# Shaping a minibinder against a HAD-superfamily hydrolase

A tyrosine in a surface loop is the landmark of this binding site, offering a partner both an aromatic ring to lie against and polar groups for hydrogen bonds. It belongs to the target, a Lactobacillales hydrolase of the HAD superfamily, subfamily IA. The binder is an 82-residue miniprotein. All structures and binding outcomes here are computer predictions, not measurements.

Target sequence: MQYAIFDLDNTILDFDRAEAANLAAVFQHHGVTDIRRAENEYQAYNETVWQQIEQGADRDSLLDQRFQVFLGTLGITVDGPAVQQEYDQLLAHSYQVIPGAHELLRTLTNAGLTLLVGTNGIKHTQLSRLAGAHMTPYFDHIFISESIGYAKPNPHFFNAIHDQYPDMNATNTVMIGDSLRSDIAGAATVQLPSIWYNPQHVHNDTTIAPTYTVDNFKQLQKLLLTA

Starting binder: MSRTRRFILFIYEEEDEDGRLRKMARLANVTTNPDGSVFELDVVEFDYDDDDYEVDPDKYTIVEADPDDEEAIRARAIELVR

Co-folded model of the target and the binder:
Amino acid sequence: MQYAIFDLDNTILDFDRAEAANLAAVFQHHGVTDIRRAENEYQAYNETVWQQIEQGADRDSLLDQRFQVFLGTLGITVDGPAVQQEYDQLLAHSYQVIPGAHELLRTLTNAGLTLLVGTNGIKHTQLSRLAGAHMTPYFDHIFISESIGYAKPNPHFFNAIHDQYPDMNATNTVMIGDSLRSDIAGAATVQLPSIWYNPQHVHNDTTIAPTYTVDNFKQLQKLLLTA
Amino acid sequence: MSRTRRFILFIYEEEDEDGRLRKMARLANVTTNPDGSVFELDVVEFDYDDDDYEVDPDKYTIVEADPDDEEAIRARAIELVR
Repeated sequence: MQYAIFDLDNTILDFDRAEAANLAAVFQHHGVTDIRRAENEYQAYNETVWQQIEQGADRDSLLDQRFQVFLGTLGITVDGPAVQQEYDQLLAHSYQVIPGAHELLRTLTNAGLTLLVGTNGIKHTQLSRLAGAHMTPYFDHIFISESIGYAKPNPHFFNAIHDQYPDMNATNTVMIGDSLRSDIAGAATVQLPSIWYNPQHVHNDTTIAPTYTVDNFKQLQKLLLTA
Repeated sequence: MSRTRRFILFIYEEEDEDGRLRKMARLANVTTNPDGSVFELDVVEFDYDDDDYEVDPDKYTIVEADPDDEEAIRARAIELVR
């Protein structure tokens, strides 16, 4: 294996833990008294927001309103877009890592693999999170959907990576991520092998077939170094 | 085409609204072509805490810097990779 393309969120960086901390900070800042209860109620509400988005509702409008709507149910009046921006700024400064990620990346780099990032997100946010986690030097390049203009699973995202690394092919390159719809499906559109990082043992109830599945970084490291 | 990447960590202190000093950093990721020209330069700011993270001093050039001027940071990064 020569090239390993890593997803960031919930593969290398702990997005779920970052989100939990950022919600707590937003709620505390805006005067929520029972933060744990508010987080639980928010998560139930936020699932309905994402269901509407999946059904075709406008994403930016719903996200800009969600804090205003939710905090309103607690009797707190806020500027929805301003609080959404506050949350997004907190995420840009969220440096939580998946345990063992530093050791994995160091080992693969020392073994001579070229490590790349392939992430959906905002350039400034993802670069800040990598920098704050002290992970930037592990990666030869960081490919971000905002910069490319296409998001995973769109094949144009992966074509942009191939344009910078034209010797990439299915025998020397693998995509690694936690998202079947984004990472695994995207790799398939350009005939790249994939590794589904599945530490929670989620059942695959889709038709999307990863080339390999691992549930920890020890298995991932062994697979990358023996290929 | 063998490009070279350099990582320059500019560390500075910034005063918050309460007058407390907090450490900030800018990371300049400079990619140069074999002829020495800059292929790509990214600068990103983040909260720096040298007590919580293992910074590998062999991977970074560490520089104390002025907190306010990204354009000056970019110019310094280009000079440092010459």

In the starting complex, the binder's third strand runs across the site. Binder D42 forms a salt bridge with target K123, V44 rests on target L127 and S128, and the E45 backbone hydrogen-bonds to S128. Binder F46 fits against target Y95, A131 and G132, while D47 hydrogen-bonds to target H93 and, through its own backbone, to Y95.

From the neighbouring strands, binder L27 covers target A131 and T136, F7 covers target T136 and P137, and R5 reaches the backbone of target F139 and D140. In the binder's loops, Y48 and Y53 meet target H134, and K59 and Y60 meet target P137.

Each design makes one swap in the current lead, the best binder so far.

## 1. V38I

V38I, in a binder loop, is predicted to boost binding. Isoleucine keeps valine's branched, nonpolar character and adds one carbon. Neither side chain holds a lasting contact with the target, so the contacts do not explain the gain. Better packing within the binder is one possibility. This design becomes the current lead.

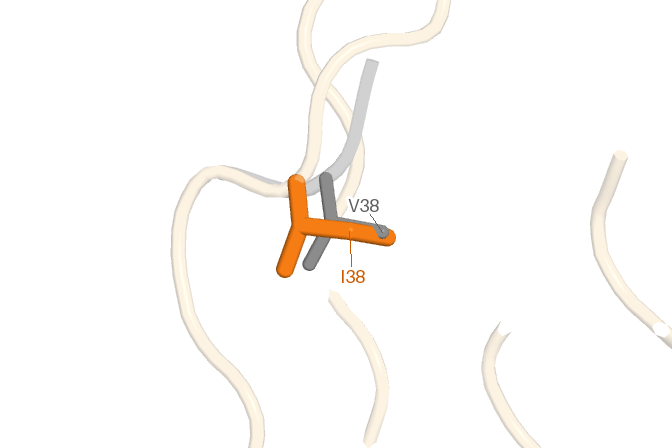
The V38I swap, with the old side chain in gray and the new in orange; target residues, blue in these close-ups, are too distant to appear here. Each close-up shows one of several predicted models, with close polar atoms joined by dashes; the text follows the consensus of the predictions, so the two can differ.

## 2. V44F

Swap V44F, on the third strand, is predicted to diminish binding. Valine sits against L127 and S128 of a target helix, and phenylalanine keeps both while extending to A131. Elsewhere, however, binder D42 loses its salt bridge to target K123, binder L27 leaves target T136, and binder R5 loses its hydrogen bond to the target D140 backbone. The ring is probably too bulky here, gaining local contact by displacing its neighbours. V44 stays.

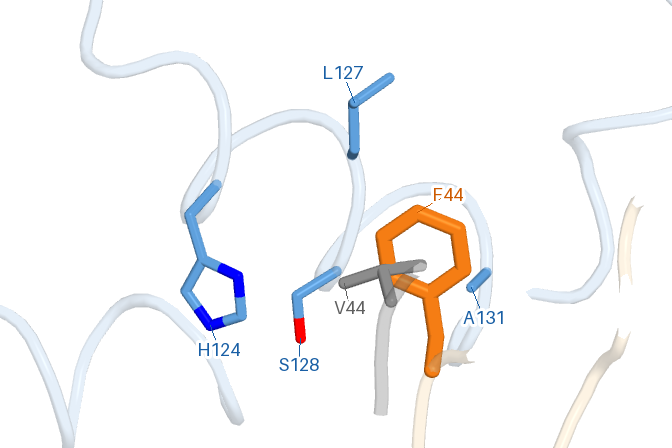
V44F beside target H124, L127, S128 and A131.

## 3. A75E

With A75E, predicted binding is essentially unchanged. The swap replaces a methyl group in the binder's helix with a longer, negatively charged side chain. Neither residue engages the target in a sustained way, so the new charge has no evident partner there. The current lead keeps alanine.

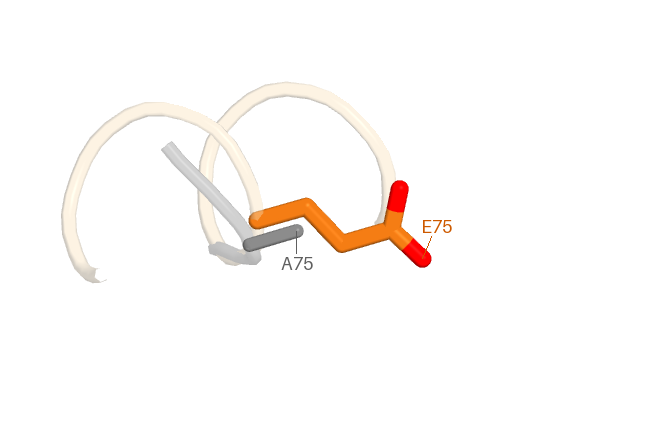
A75E, with no target residue near enough to show.

## 4. K59L

The loop swap K59L is predicted to leave binding about where it was. Lysine and leucine both lean on target P137, plausibly because either can present hydrocarbon to the proline ring. Binder Y53 picks up a contact with target V97, while binder R5 gives up its hydrogen bond to the target D140 backbone. The positive charge at 59 seems dispensable, but the swap is not carried forward.

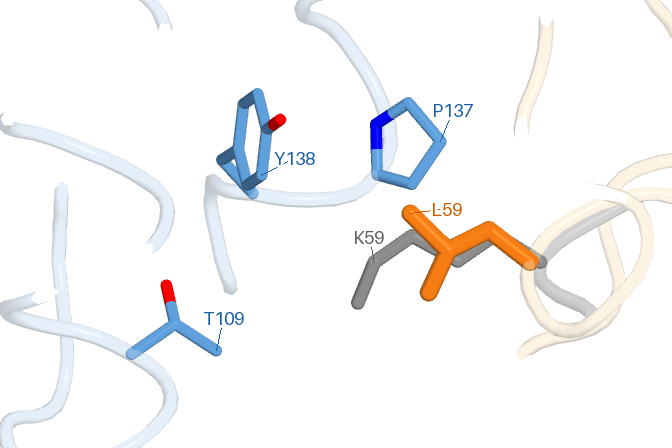
K59L with target T109, P137 and Y138.

## 5. L41M

A boost in binding is predicted for L41M. Although this position lies on the third strand, next to binder D42, neither leucine nor methionine stays in touch with the target. The unbranched, more flexible methionine may help the strand settle within the binder, though no contact change confirms this. M41 joins I38 in the current lead.

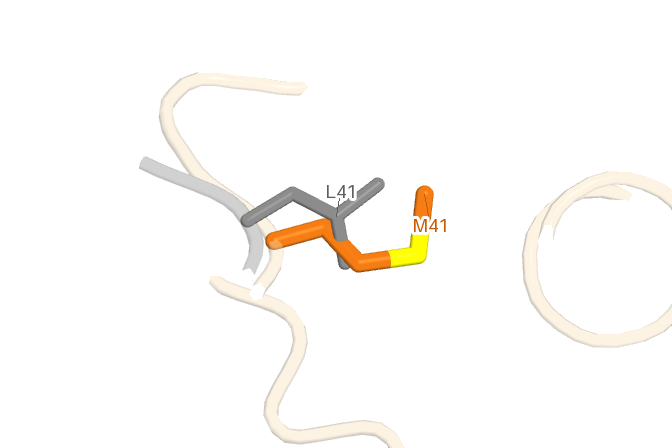
L41M, with no target residue within drawing range.

## 6. D50P

Placing proline in a binder loop, D50P, is predicted to boost binding. Position 50 has no persistent target partner before or after. The only contact changes are losses: binder R5 no longer bonds to the target D140 backbone, and binder F46 drops a contact with target H134.

Those losses do not account for an improvement. Proline restricts backbone motion, so one inference is that it steadies the loop carrying binder Y48 and Y53. The current lead is now V38I/L41M/D50P.

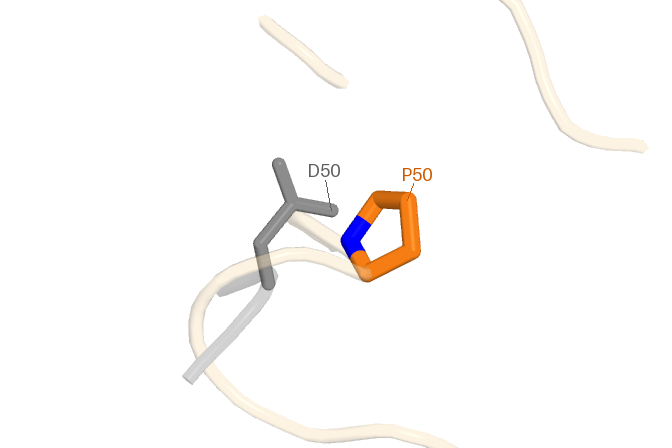
D50P, shown without target residues because none lies close enough.

## 7. R26F

R26F, on the second strand, is predicted to diminish binding sharply. Neither arginine nor phenylalanine makes a stable target contact, leaving the drop unexplained at the interface. The position does adjoin binder L27, and exchanging a flexible, charged side chain for an aromatic ring might disturb the structure that supports it. R26 is retained.

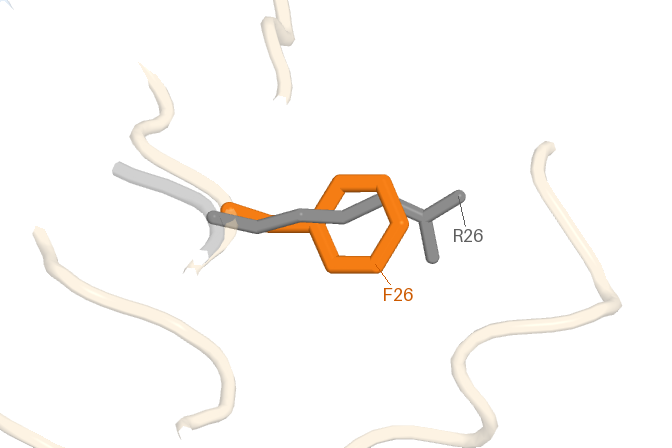
R26F, with no target residue close enough to include.

## 8. R5A

Shortening a first-strand side chain with R5A is predicted to diminish binding greatly. In the current lead, arginine hydrogen-bonds to the backbone of target F139 and lies against D140. Alanine's side chain cannot hydrogen-bond, and it only grazes target D140 and H141.

The effects spread. Binder F46 comes off target Y95, and binder D47 loses its bond to target H93. New contacts fail to compensate: binder R3 with target Q164, binder V44 with target H124, and a salt bridge from binder E40 to target K123. The pattern suggests that the whole binder shifts to a less favourable position. The swap is discarded.

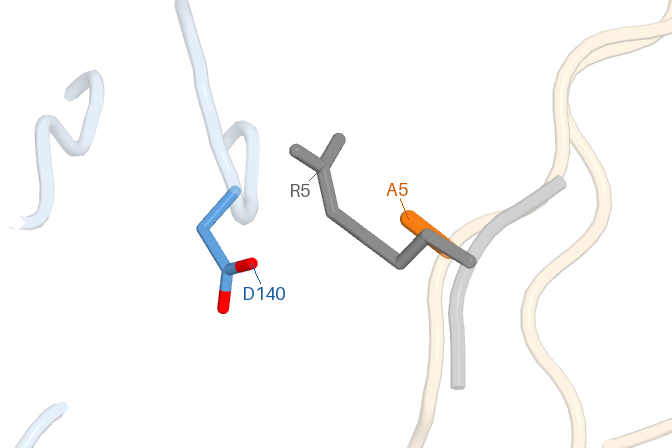
R5A near target D140, with the old binder overlaid on the new pose.

## 9. P67S

Predicted binding holds level with P67S. Serine is more polar than proline and allows more backbone freedom, but neither maintains a target contact from this binder loop. Rigidity apparently matters little at this spot. The current lead keeps P67.

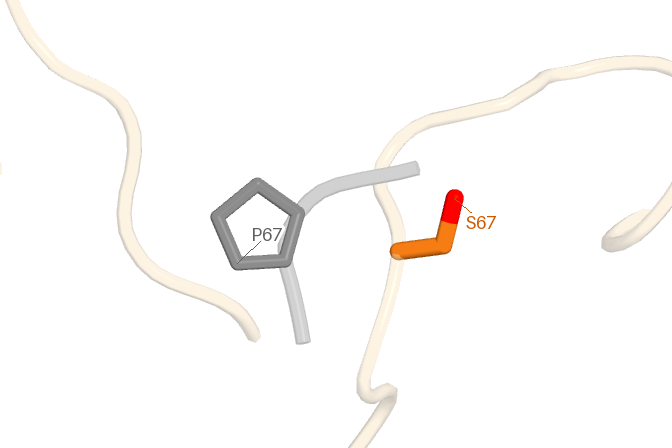
P67S, too far from the target for any of its residues to be drawn.

## 10. R6Q

R6Q makes no appreciable difference to predicted binding. Although it follows R5 on the first strand, neither the arginine nor the neutral glutamine has a regular target partner. Consecutive side chains in a strand usually point to opposite faces, which may explain why these neighbours play such different parts. The swap is not adopted.

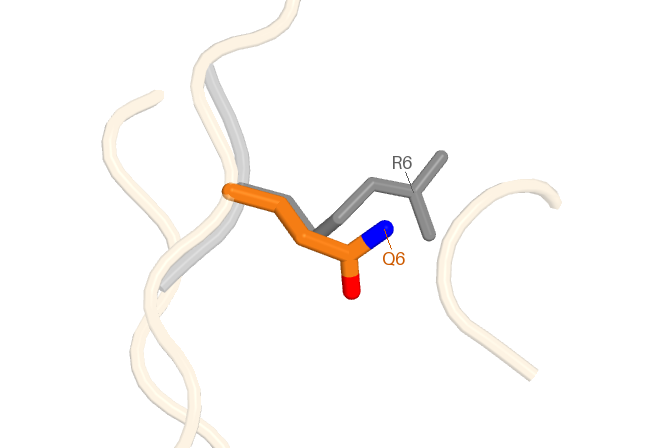
R6Q, with no target residue near enough to appear.

## 11. R5I

The model predicts that R5I greatly diminishes binding. Isoleucine loses arginine's hydrogen bond to the target F139 backbone and merely brushes target D140 and H141. As with alanine, binder D47 releases target H93, binder E40 forms a salt bridge with target K123, and binder V44 reaches target H124. Binder D42 also presses against K123.

The shared changes suggest a similar shift of the binder, one that a larger nonpolar side chain does not prevent. R5 stays.

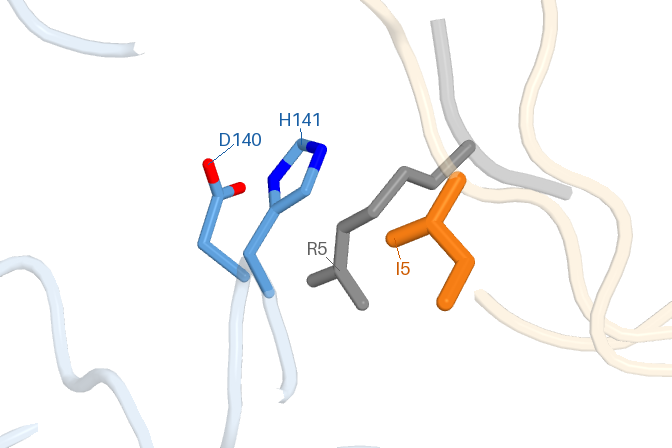
R5I near target D140 and H141, with the old binder superimposed on the new pose.

## 12. Y53F

Removing a hydroxyl group with Y53F leaves predicted binding much the same. From this binder loop, tyrosine and phenylalanine both lie against target H134. The aromatic ring therefore seems sufficient for the contact, with little contribution from the hydroxyl. The current lead retains tyrosine.

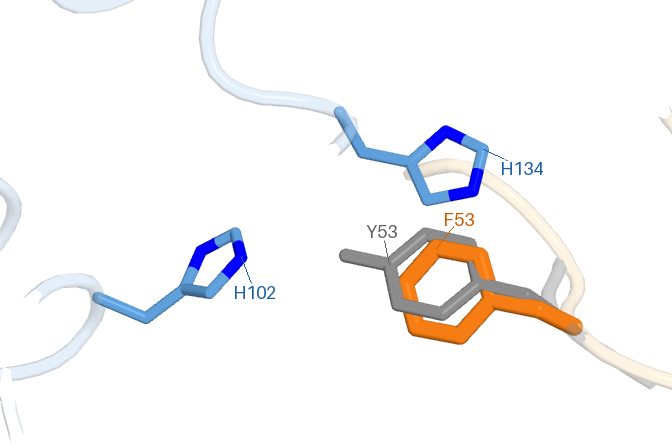
Y53F alongside target H102 and H134.

## 13. E40D

The third-strand swap E40D is predicted to be roughly neutral for binding. Glutamate makes only glancing contact with target K123 and H141. Aspartate, with the same charge but one carbon fewer, skims H141 alone. So marginal an approach to K123 probably costs little to lose. E40 remains.

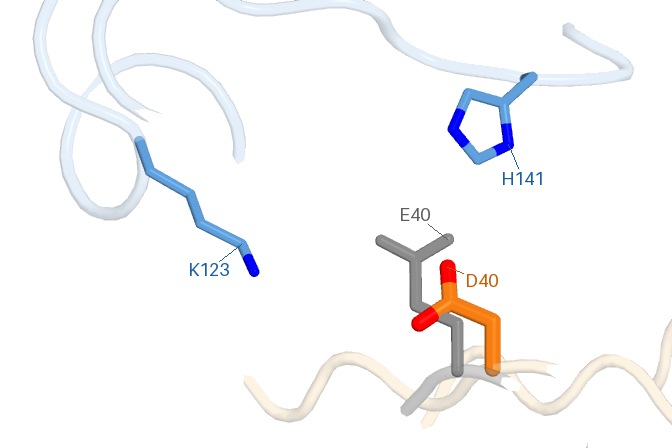
E40D with target K123 and H141.

## 14. R5S

For R5S, predicted binding is about the same as for the current lead. Serine gives up the hydrogen bond to the target F139 backbone and only just reaches target D140, yet the other contacts remain in place.

That hydrogen bond therefore cannot be essential, and neither can arginine's charge or length. Perhaps a polar residue is tolerated beside the charged target D140, whereas nonpolar alanine and isoleucine encourage another pose. The local contacts do not settle the question. The current lead keeps arginine.

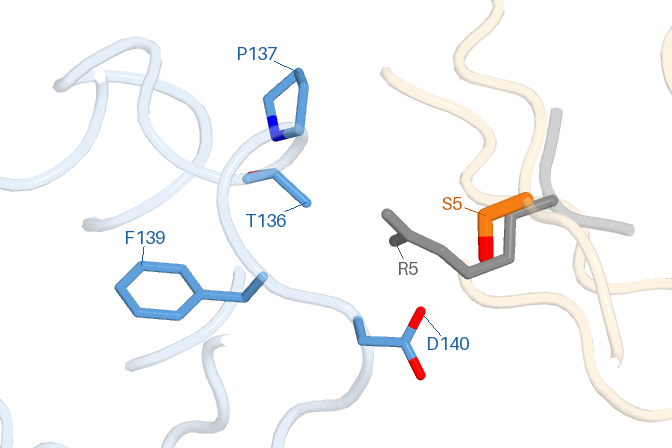
R5S with target T136, P137, F139 and D140.

## 15. Y60W

Enlarging a loop aromatic through Y60W is predicted to diminish binding steeply. Tryptophan rests on target P137, as tyrosine does, and hydrogen bonds appear from binder R3 to target Q164 and from binder R5 to the target D140 backbone. However, binder L27 separates from target A131, and binder F46 from target Y95. The larger ring may tilt the binder, trading central packing for less useful bonds at the edge. Y60 is kept.

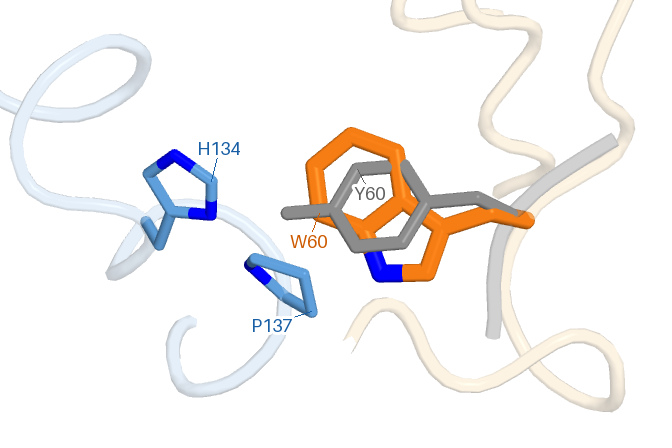
Y60W next to target H134 and P137.

## The resulting binder

The best design overall is V38I/L41M/D50P. It is predicted to bind far better than the starting binder, and its interface is modelled with confidence. Each swap helps at the step where it is added, although none of these residues has a lasting target contact.

Final binder: MSRTRRFILFIYEEEDEDGRLRKMARLANVTTNPDGSIFEMDVVEFDYDPDDYEVDPDKYTIVEADPDDEEAIRARAIELVR

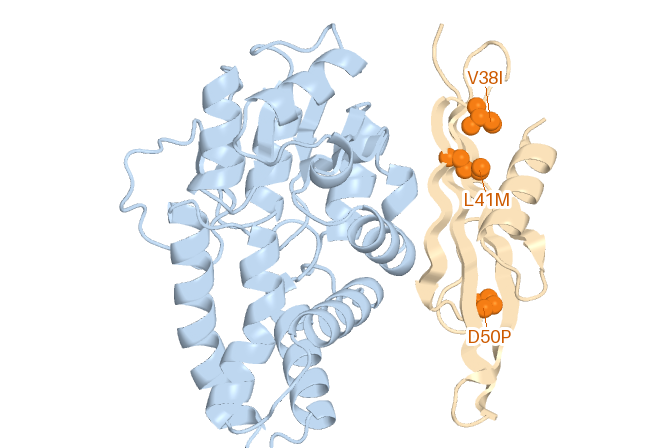
The final complex, with the target in pale blue, the binder in pale orange and the side chains changed by V38I/L41M/D50P as orange spheres.

## What this target wants from a binder

The predictions favor a strand with polar anchors on either side of a closely fitted nonpolar centre. Binder D42 supplies an acid for target K123, and binder D47 supplies hydrogen bonds to target H93 and Y95. Between them, a compact V44 fits target L127 and S128, the E45 backbone bonds to S128, and an aromatic F46 covers target Y95, A131 and G132. Hydrophobic binder F7 and L27 extend the packing over target A131, T136 and P137. Of these positions only 44 is varied, so the other preferences rest on modelled contacts alone.

Around this centre, target H134 takes the rings of binder Y48 and either tyrosine or phenylalanine at 53, while target P137 suits tyrosine at binder position 60. Binder position 5 fares best with a polar side chain, arginine or serine. Away from direct contact, the predictions favor I38, M41, P50 and keeping R26.

They disfavor phenylalanine at binder positions 26 and 44, tryptophan at 60, and alanine or isoleucine at 5. Most of these swaps create new contacts while breaking established ones, so a promising swap is one that preserves the fit across the whole site.